# Tuning a minibinder against a PhzF family isomerase

The target was a PhzF family phenazine biosynthesis isomerase from an unclassified Mesorhizobium: LRQVELGKSVAVSKHDGNTFAEFDLAKLPEPLKLDADPEAIGAALGLTPHEIGFENHRVAFWSAGVPYVTIPVANLEAAGRIRLDNQAWSELAPRKSEWAFASPYVYCRETVNHESAFHVRMIVPGTPSYEDPATGSAAAAFAGAIMHFDAPTDGISQLWIEQGLEMGRPSRIRLELTVQGGKLASARIGGNAIKVAEGKLFI

The starting design was an 84-residue minibinder: GEEYDIEIYKIEGLLKYAIVLRKEGRPPIAFLVAVPDEDTSLREVTRQAARILAYMFNASVRIEVTDLKTGERIIIDAPKPPSN

In silico complex, binder last:
């Protein structure tokens, strides 16, 4: 019997008056080796060494397809002050491809929205650099950092990640982590969904 | 032949679209179309959806939708997939 690849399933629902869609991650996050000095990474963001990290969270490098440098920072004030020094970044950051450096994914435990578990910012290096208001591939990689540093207990953990607030384009991404035997067994990711077309299918 | 209502949703930040099929008396069917970047056109998304639906139903399909931002009609045919 020949198997044909079908589109992956998605759950579509309403949440806070908006349409929401979520689906299983195709690839779970994996750790990558980071050779860069965490203090140098902080400096490339305009932060001091004591502003890098919180609790047991440390700078790391994760990928669920696209790799990101996950960078814990002390609080919202530190997150709000980051400014990427592109030259410094180009000299220390790992690459995501032959032609591009991995992007910094900055996060902290302090949040603007009480319902959020983390506040994040993602900056694409470049001349000029730009900030992304919602980055699903980064949230997928970040699930690895959450598993590694927070080590949630077996069962299902659901959490919201707020992004884009500093740029005035607030967004949120939901992660659902299913943990079995202390390991991530599966994960789901979701976001706001906007109807862009409607009509008919004829078979 | 069968006929379904179809809706296409862009999932913000995730490089995915959700395709939702509805037919009276049947539970809805929903699946994803992945895109390589934010510049992928709605026409291309619809083409990929039609291809998936042709495989899902093992049949020729036609999608006729209106782009809700522009009012443009998009009509995409996909042939029945090959046997074997």
């Amino acid at each position: 019997l020949r198997q044909v690849e079908l589109g992956k399933s998605v759950a579509v629902s309403k949440h806070d008056g908006n349409t929401f869609a979520e689906f299983d991650l195709a690839k779970l996050p994996e750790p990558l080796k980071l050779d860069a000095d965490p203090e140098a990474i902080g400096a490339a963001l305009g932060l001091t060494p004591h502003e890098i990290g919180f609790e047991n969270h440390r700078v790391a490098f994760w990928s669920a397809g696209v790799p990101y440098v996950t960078i814990p920072v002390a609080n919202l004030e530190a997150a709000g002050r980051i400014r990427l020094d592109n030259q410094a970044w180009s000299e220390l950051a790992p690459r995501k491809s032959e032609w591009a450096f991995a992007s910094p994914y900055v996060y902290c435990r302090e949040t603007v929205n009480h319902e959020s578990a983390f506040h994040v910012r993602m900056i694409v290096p470049g001349t000029p650099s730009y900030e992304d208001p919602a980055t699903g591939s980064a949230a997928a990689a970040f699930a690895g950092a959450i598993m590694h540093f927070d080590a949630p207990t077996d069962g299902i953990s659901q959490l919201w990640i707020e992004q884009g607030l500093e740029m005035g384009r607030p967004s949120r991404i939901r992660l659902e982590l299913t943990v079995q035997g202390g390991k991530l067994a599966s994960a789901r990711i979701g976001g706001n969904a906007i109807k862009v077309a409607e009509g008919k299918l004829f078979i | 032949g069968e006929e379904y209502d179809i809706e296409i949703y862009k999932i913000e930040g995730l490089l995915k679209y959700a395709i939702v099929l509805r037919k009276e008396g049947r539970p809805p069917i929903a699946f994803l179309v992945a895109v390589p970047d934010e510049d992928t056109s709605l026409r291309e998304v619809t083409r990929q959806a039609a291809r998936i639906l042709a495989y899902m139903f093992n049949a020729s399909v036609r999608i006729e939708v209106t782009d809700l931002k522009t009012g443009e009609r998009i009509i995409i045919d996909a042939p029945k997939p090959p046997s074997n």

Every structure and outcome described here was predicted by computer, and none was measured.

The site centered on the target's C-terminal stretch, I194 to I203. The binder's first and fourth strands ran alongside it, making backbone hydrogen bonds, while the loop after the first strand reached toward target F23, G136 and I189.

Each round made several substitutions in the parent sequence, meaning the best design so far, and was judged against it. Substitutions and numbered positions always refer to the binder.

## Round 1

Changing K to R at position 10, E to P at position 12 and Q to E at position 48 was predicted to stabilize the complex. All three entered the parent sequence.

On the first strand, binder R10 kept its backbone hydrogen bond to target I194 and added packing against V196. In the loop, binder P12 still touched target I194 but lost a backbone bond to N192. In the helix, binder E48 gained contact with target L1 and V4. Extra packing or a stiffer loop may have helped, though their effects could not be separated.

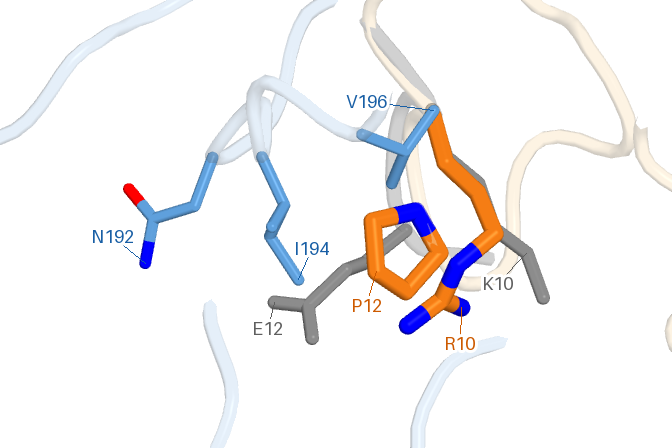
K to R at position 10 and E to P at position 12, with old side chains gray, new ones orange, and target N192, I194 and V196 blue. Only one of the repeated predictions is pictured each time, with dashes for its possible hydrogen bonds; a bond that most other predictions lack is treated as absent in the text.

## Round 2

Together, V to I at positions 20 and 33, V to A at position 35 and T to I at position 66 were predicted to destabilize the complex, and were dropped.

Binder I20 still met target V12, and binder I66 kept its backbone bond to target E198. Position 33 exchanged one faint contact for another, while position 35 lost its light touch on target L1. These small changes did not clearly explain the result.

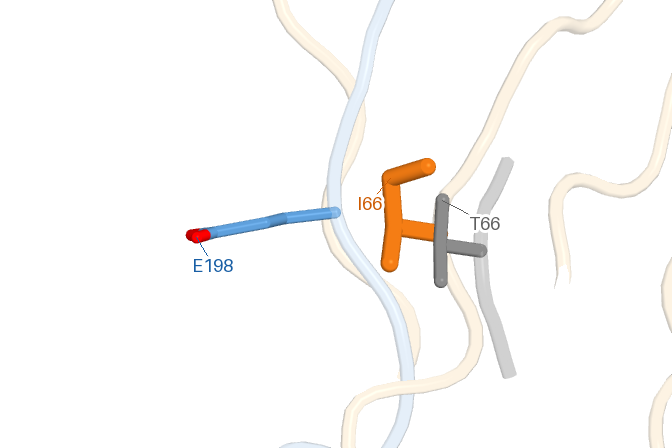
T to I at position 66, beside target E198.

## Round 3

This round combined E to Q at position 44, V to Y at position 45, L to T at position 53 and E to D at position 64. It was predicted to destabilize the complex, so the parent sequence stood.

On the fourth strand, binder D64 held its backbone bond to target K200 but no longer reached F202, plausibly because aspartate is one carbon shorter than glutamate. In the helix, binder T53 still touched target L201, while binder Q44 and Y45 had no lasting partners.

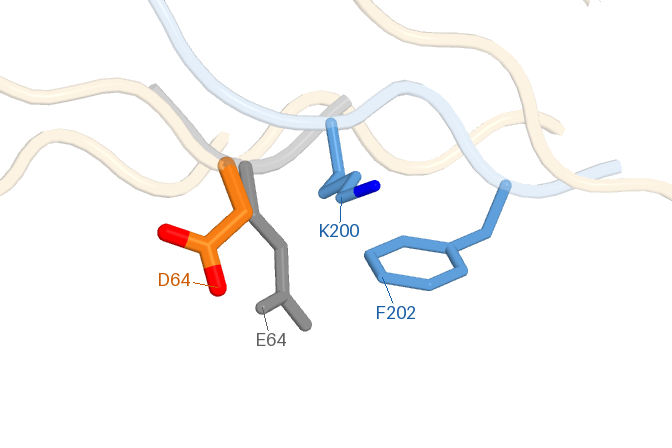
E to D at position 64, with target K200 and F202.

## Round 4

Substituting D to S at position 5, G to L at position 13 and E to K at position 64 was predicted to destabilize the complex severely. None was kept.

Binder S5 lost the salt bridge to target K200, and binder K64, although it retained its contacts, brought positive charge near that lysine. Binder L13 rested on target A134 instead of bonding to G136, and neighboring binder I11 and L14 lost some packing. Glycine may have allowed a loop shape that leucine could not adopt.

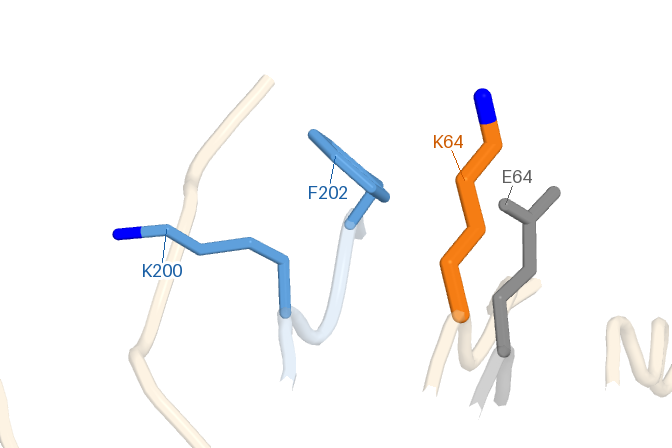
E to K at position 64, with target K200 and F202.

## Round 5

The set of L to N at position 14, L to I at position 53 and L to Y at position 68 was predicted to destabilize the complex greatly and was discarded.

Binder L14 had nestled among target F23, G136, I173, I189 and G190, whereas asparagine reached only F23. A polar amide probably suited this hydrophobic pocket poorly. Binder I53 stayed against target L201, and binder Y68 traded packing on target A197 for a hydrogen bond to E198.

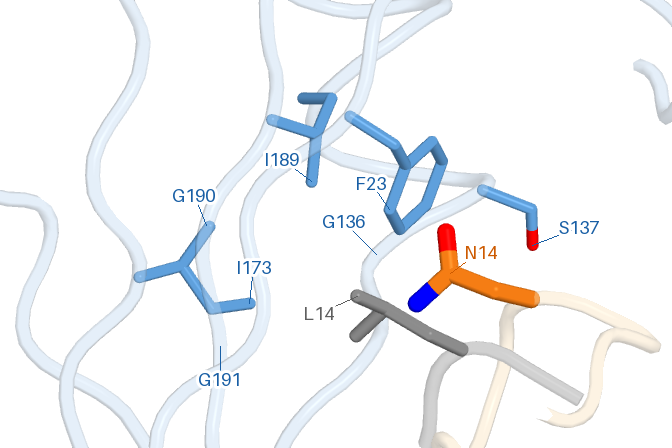
L to N at position 14, among target F23, G136, I173, I189 and G190.

## Round 6

With E to A at position 3, D to E at position 5 and E to P at position 7, predicted stability was about the same, and the parent sequence was retained.

Positions 3 and 5 lost their salt bridges to target K200, and position 7 lost its bridge to target K195. Binder A3 and P7 still touched target F202 and K195, respectively. The charge pairs apparently contributed little overall, as is common when water competes for them.

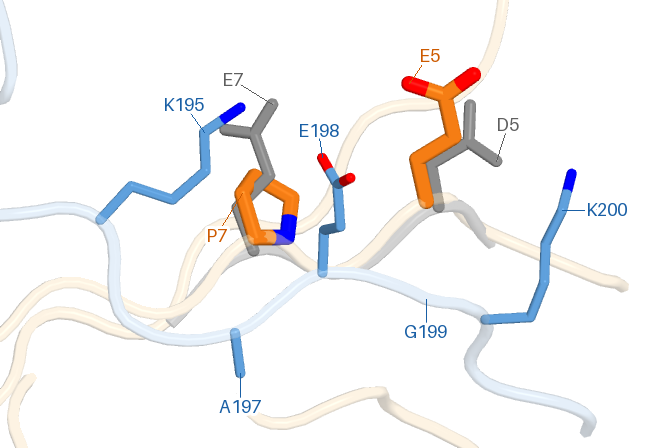
E to P at position 7 and D to E at position 5, along target K195, G199 and K200.

## Round 7

Changing A to G at position 18, I to M at positions 52 and 63, and D to I at position 67 was predicted to destabilize the complex sharply. The variant was set aside.

Binder M52 lost the helix's packing against target V4 and L6, and binder G18 lost slight contact with target V10 and V12. Positions 63 and 67 still only grazed the target. Glycine tends to weaken strands, so a loosened second strand was another possible cause.

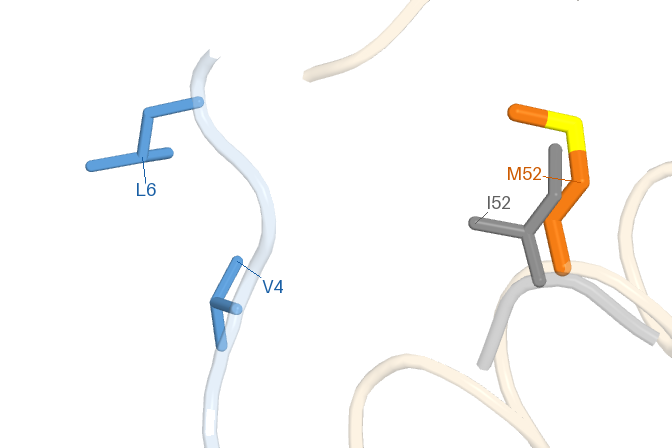
I to M at position 52, near target V4 and L6.

## Round 8

Next came R to K at position 10, E to R at position 48, I to T at position 52 and L to A at position 53. Predicted stability hardly moved, and the parent sequence stayed.

Binder K10 gave up target V196, binder R48 and T52 lost hold of the target's N-terminal residues, and binder A53 only brushed target L201. These contacts therefore seemed dispensable, suggesting that lost packing at position 52 did not by itself explain round 7.

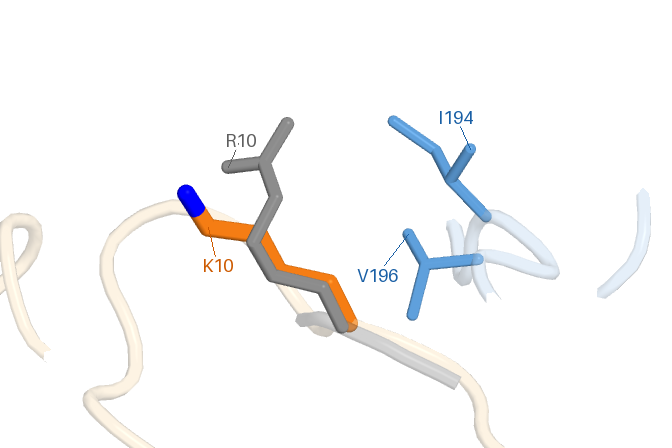
R to K at position 10, with target I194 and V196.

## Round 9

The combination of E to Y at positions 7 and 64, A to V at position 18 and V to I at position 20 was predicted to stabilize the complex. It became the parent sequence.

Binder Y7 lost the salt bridge to target K195 but lay against both K195 and E198, and binder V18 made firmer contact with target V10. Binder Y64 kept its backbone bond to target K200 and its packing on F202, where an aromatic ring may fit well. Binder I20, still on target V12, had also appeared in round 2, making the other substitutions likelier contributors, although none was tested alone.

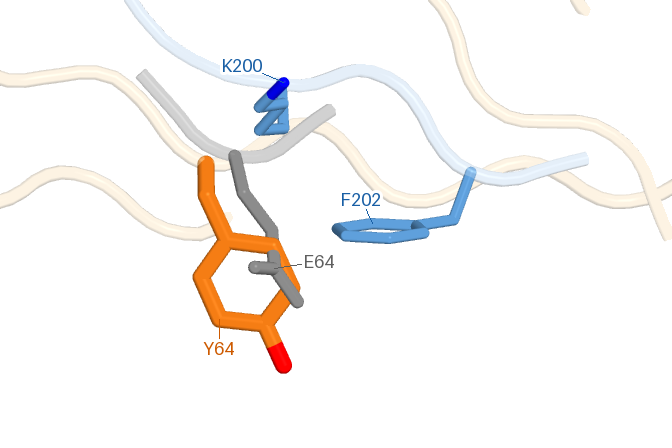
E to Y at position 64, with target K200 and F202.

## Round 10

Substituting Y to K at position 9, R to K at position 10 and L to P at position 53 left predicted stability essentially unchanged. None was carried forward.

Binder K9 preserved tyrosine's packing on target T19 and A193 through K195, presumably using its long carbon chain. It added a hydrogen bond to target T19 but approached the like charge of target K14, effects that may have canceled. Binder K10 again lost target V196, while binder P53 remained against target L201.

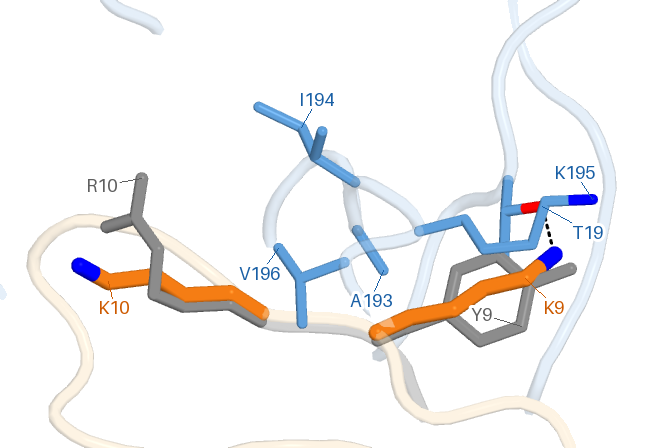
Y to K at position 9 and R to K at position 10, with target T19 and A193 through V196.

## Round 11

After E to Q at position 3, Y to L at position 7 and S to H at position 60, the complex was predicted to be about as stable as before. The parent sequence remained.

Binder Q3 lay against target K200 and F202 without the salt bridge, again suggesting that this charge was optional. Binder L7 covered the same target residues as tyrosine, and binder H60 stayed at the fringe of the interface.

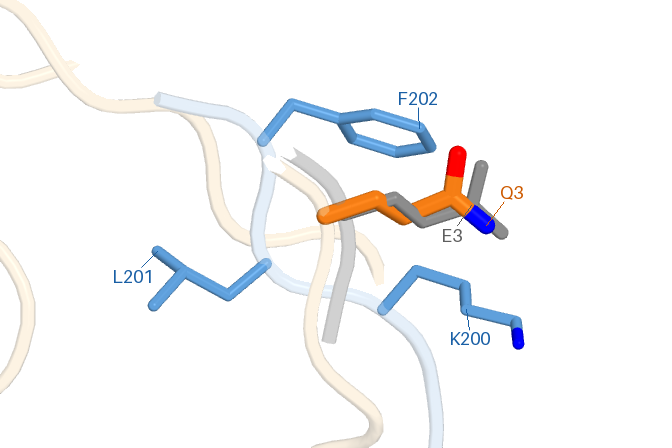
E to Q at position 3, beside target K200, L201 and F202.

## Round 12

Changing Y to H at position 7, I to E at position 8, I to W at position 20 and F to W at position 57 was predicted to be roughly neutral and was not adopted.

Binder H7 exchanged packing on target E198 for a hydrogen bond to K195. Binder E8 lost packing on target V196 but kept its backbone bonds to V196 and A197, which may have mattered more. Binder W20 and W57 stayed on target V12 and I203, respectively, implying room for larger side chains.

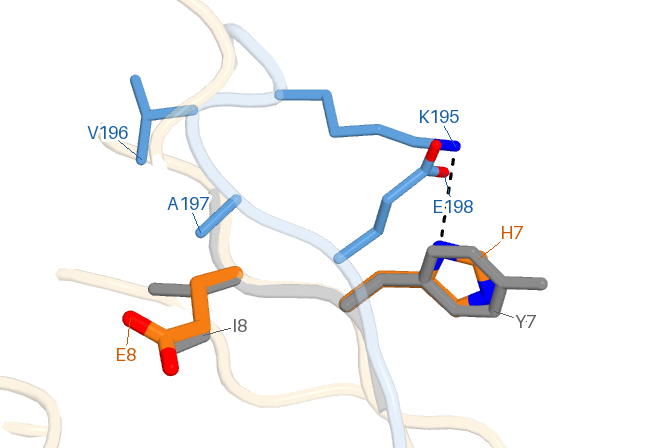
I to E at position 8 and Y to H at position 7, along target K195 through E198.

## Round 13

Together, E to K at position 2, L to S at position 14, L to Q at position 32 and Y to I at position 64 were predicted to destabilize the complex severely, and were rejected.

Binder S14 made no lasting contact with the pocket, and on the third strand binder Q32 only skimmed target V10 and F23. Positions 2 and 64 kept their contacts. The likeliest cause was replacing both leucines around target F23 with polar residues.

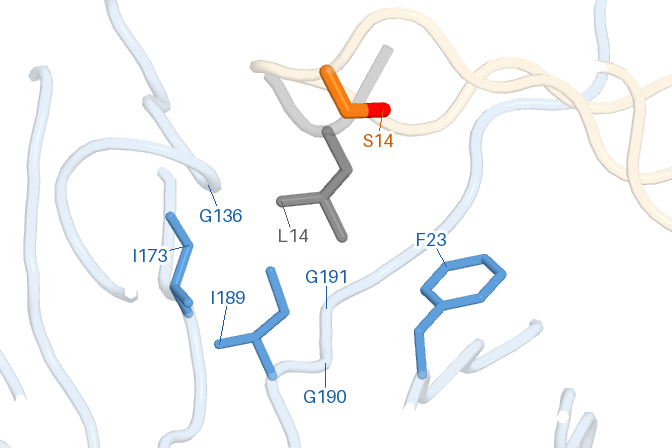
L to S at position 14, with target F23, I173, I189 and G190.

## Round 14

This round brought I to A at position 8, R to F at position 10, F to L at position 31 and L to M at position 32. It was predicted to destabilize the complex greatly, leaving the parent sequence in place.

Binder A8 kept its backbone bonds but lost packing on target V196 and A197, while binder F10 matched arginine's contacts. Binder L31 gained target L6, and binder M32 added a backbone bond and packing with target E5. Elsewhere, binder L14 lost target I173. This mixture of gains and losses offered no clear explanation.

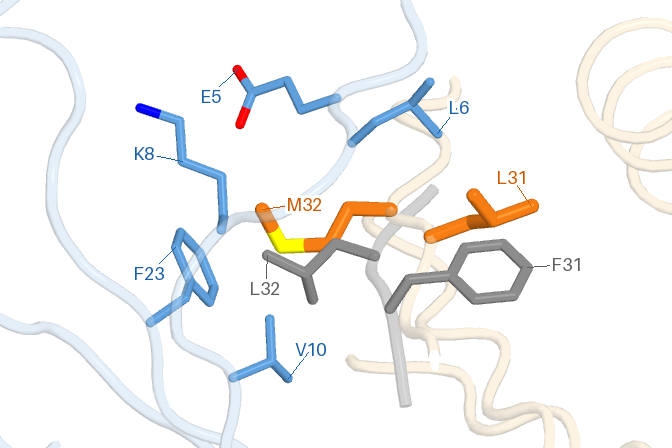
L to M at position 32 and F to L at position 31, near target E5, L6, V10 and F23.

## Round 15

A variant with E to Q at position 3, P to N at position 12, L to Q at position 14 and L to I at position 32 was predicted to destabilize the complex strongly and was not kept.

Binder Q14 touched target F23 and G136 but lost I173, I189 and G190. Binder Q3 had been tolerated in round 11, binder I32 kept its partners, and binder N12 moved from target I194 to N192, restoring a backbone bond. That left the polar residue at position 14 as the main suspect.

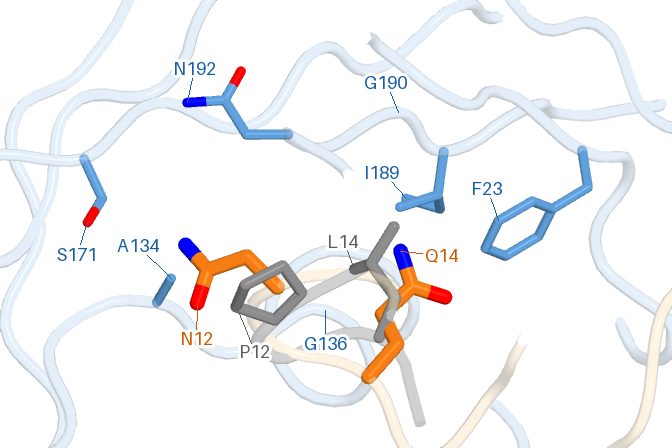
L to Q at position 14 and P to N at position 12, with target F23, G136, I189 and N192.

## Round 16

Substituting G to F at position 1, D to S at position 5, I to H at position 11 and P to F at position 12 was predicted to destabilize the complex sharply. The parent sequence stood.

Binder H11 formed hydrogen bonds to the backbone of target A21 and G191, and binder F12 left target I194 for A134. Meanwhile, binder L14 lost target I173 and G190, suggesting that its bulkier neighbors had displaced the loop. Binder F1 remained peripheral, and binder S5 replaced the salt bridge to target K200 with a hydrogen bond.

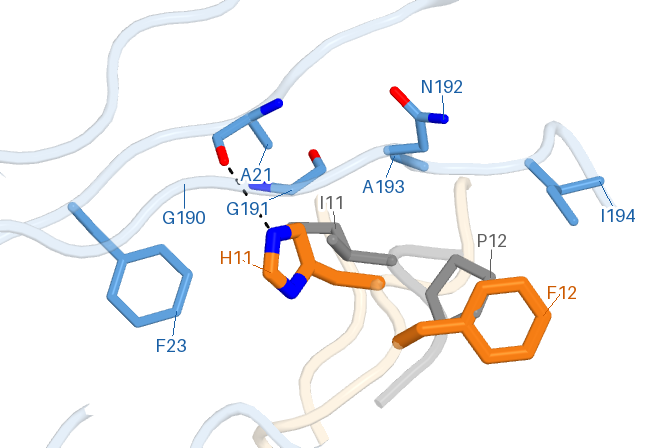
I to H at position 11 and P to F at position 12, with target A21, F23, G191 and I194.

## Round 17

Changing I to L at position 6, L to A at position 14 and Y to A at position 64 was predicted to destabilize the complex severely, and the variant was dropped.

Binder L6 and A64 kept their backbone bonds but lost packing on target G199 and F202, respectively. The loop shifted: binder A14 left the pocket, binder I11 lost target A21 and G191, and binder G13 lost its bond to target G136. Alanine was probably too small to anchor it, and new contacts from binder L15 and K16 did not compensate.

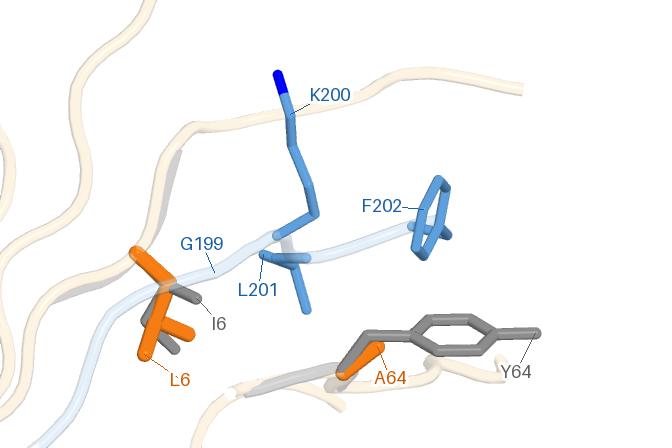
I to L at position 6 and Y to A at position 64, along target G199 through F202, with the old binder overlaid on the new pose.

## What the predictions favored

The best design came from round 9, included the substitutions of round 1, and was predicted to form a more stable complex than the starting design: GEEYDIYIYRIPGLLKYVIILRKEGRPPIAFLVAVPDEDTSLREVTREAARILAYMFNASVRIYVTDLKTGERIIIDAPKPPSN

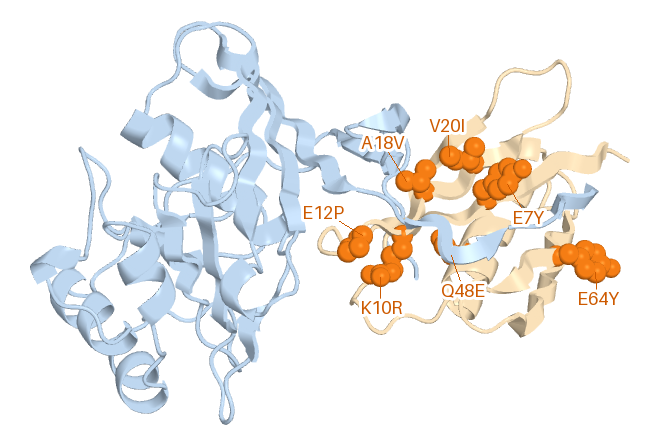
The final complex, with the target pale blue, the binder pale orange and side chains that differ from the start as orange spheres.

The predictions favored a binder whose first and fourth strands paired with the target's C-terminal backbone and whose loop placed leucine at position 14, among target F23, I173 and I189. Every variant with a polar or smaller residue there fared much worse, although each carried other substitutions. The models also supported keeping binder I11 and G13 beside that anchor, and L32 against target V10 and F23.

Around this core, predicted gains came with groups of substitutions that extended packing: binder R10, P12 and E48, then Y7, V18, I20 and Y64. Position 64 appeared to prefer a side chain long enough to reach target F202, whereas position 53 and the salt bridges to target K195 and K200 tolerated change. Above all, the predictions argued against emptying the hydrophobic pocket or crowding the loop that filled it, even in exchange for new hydrogen bonds.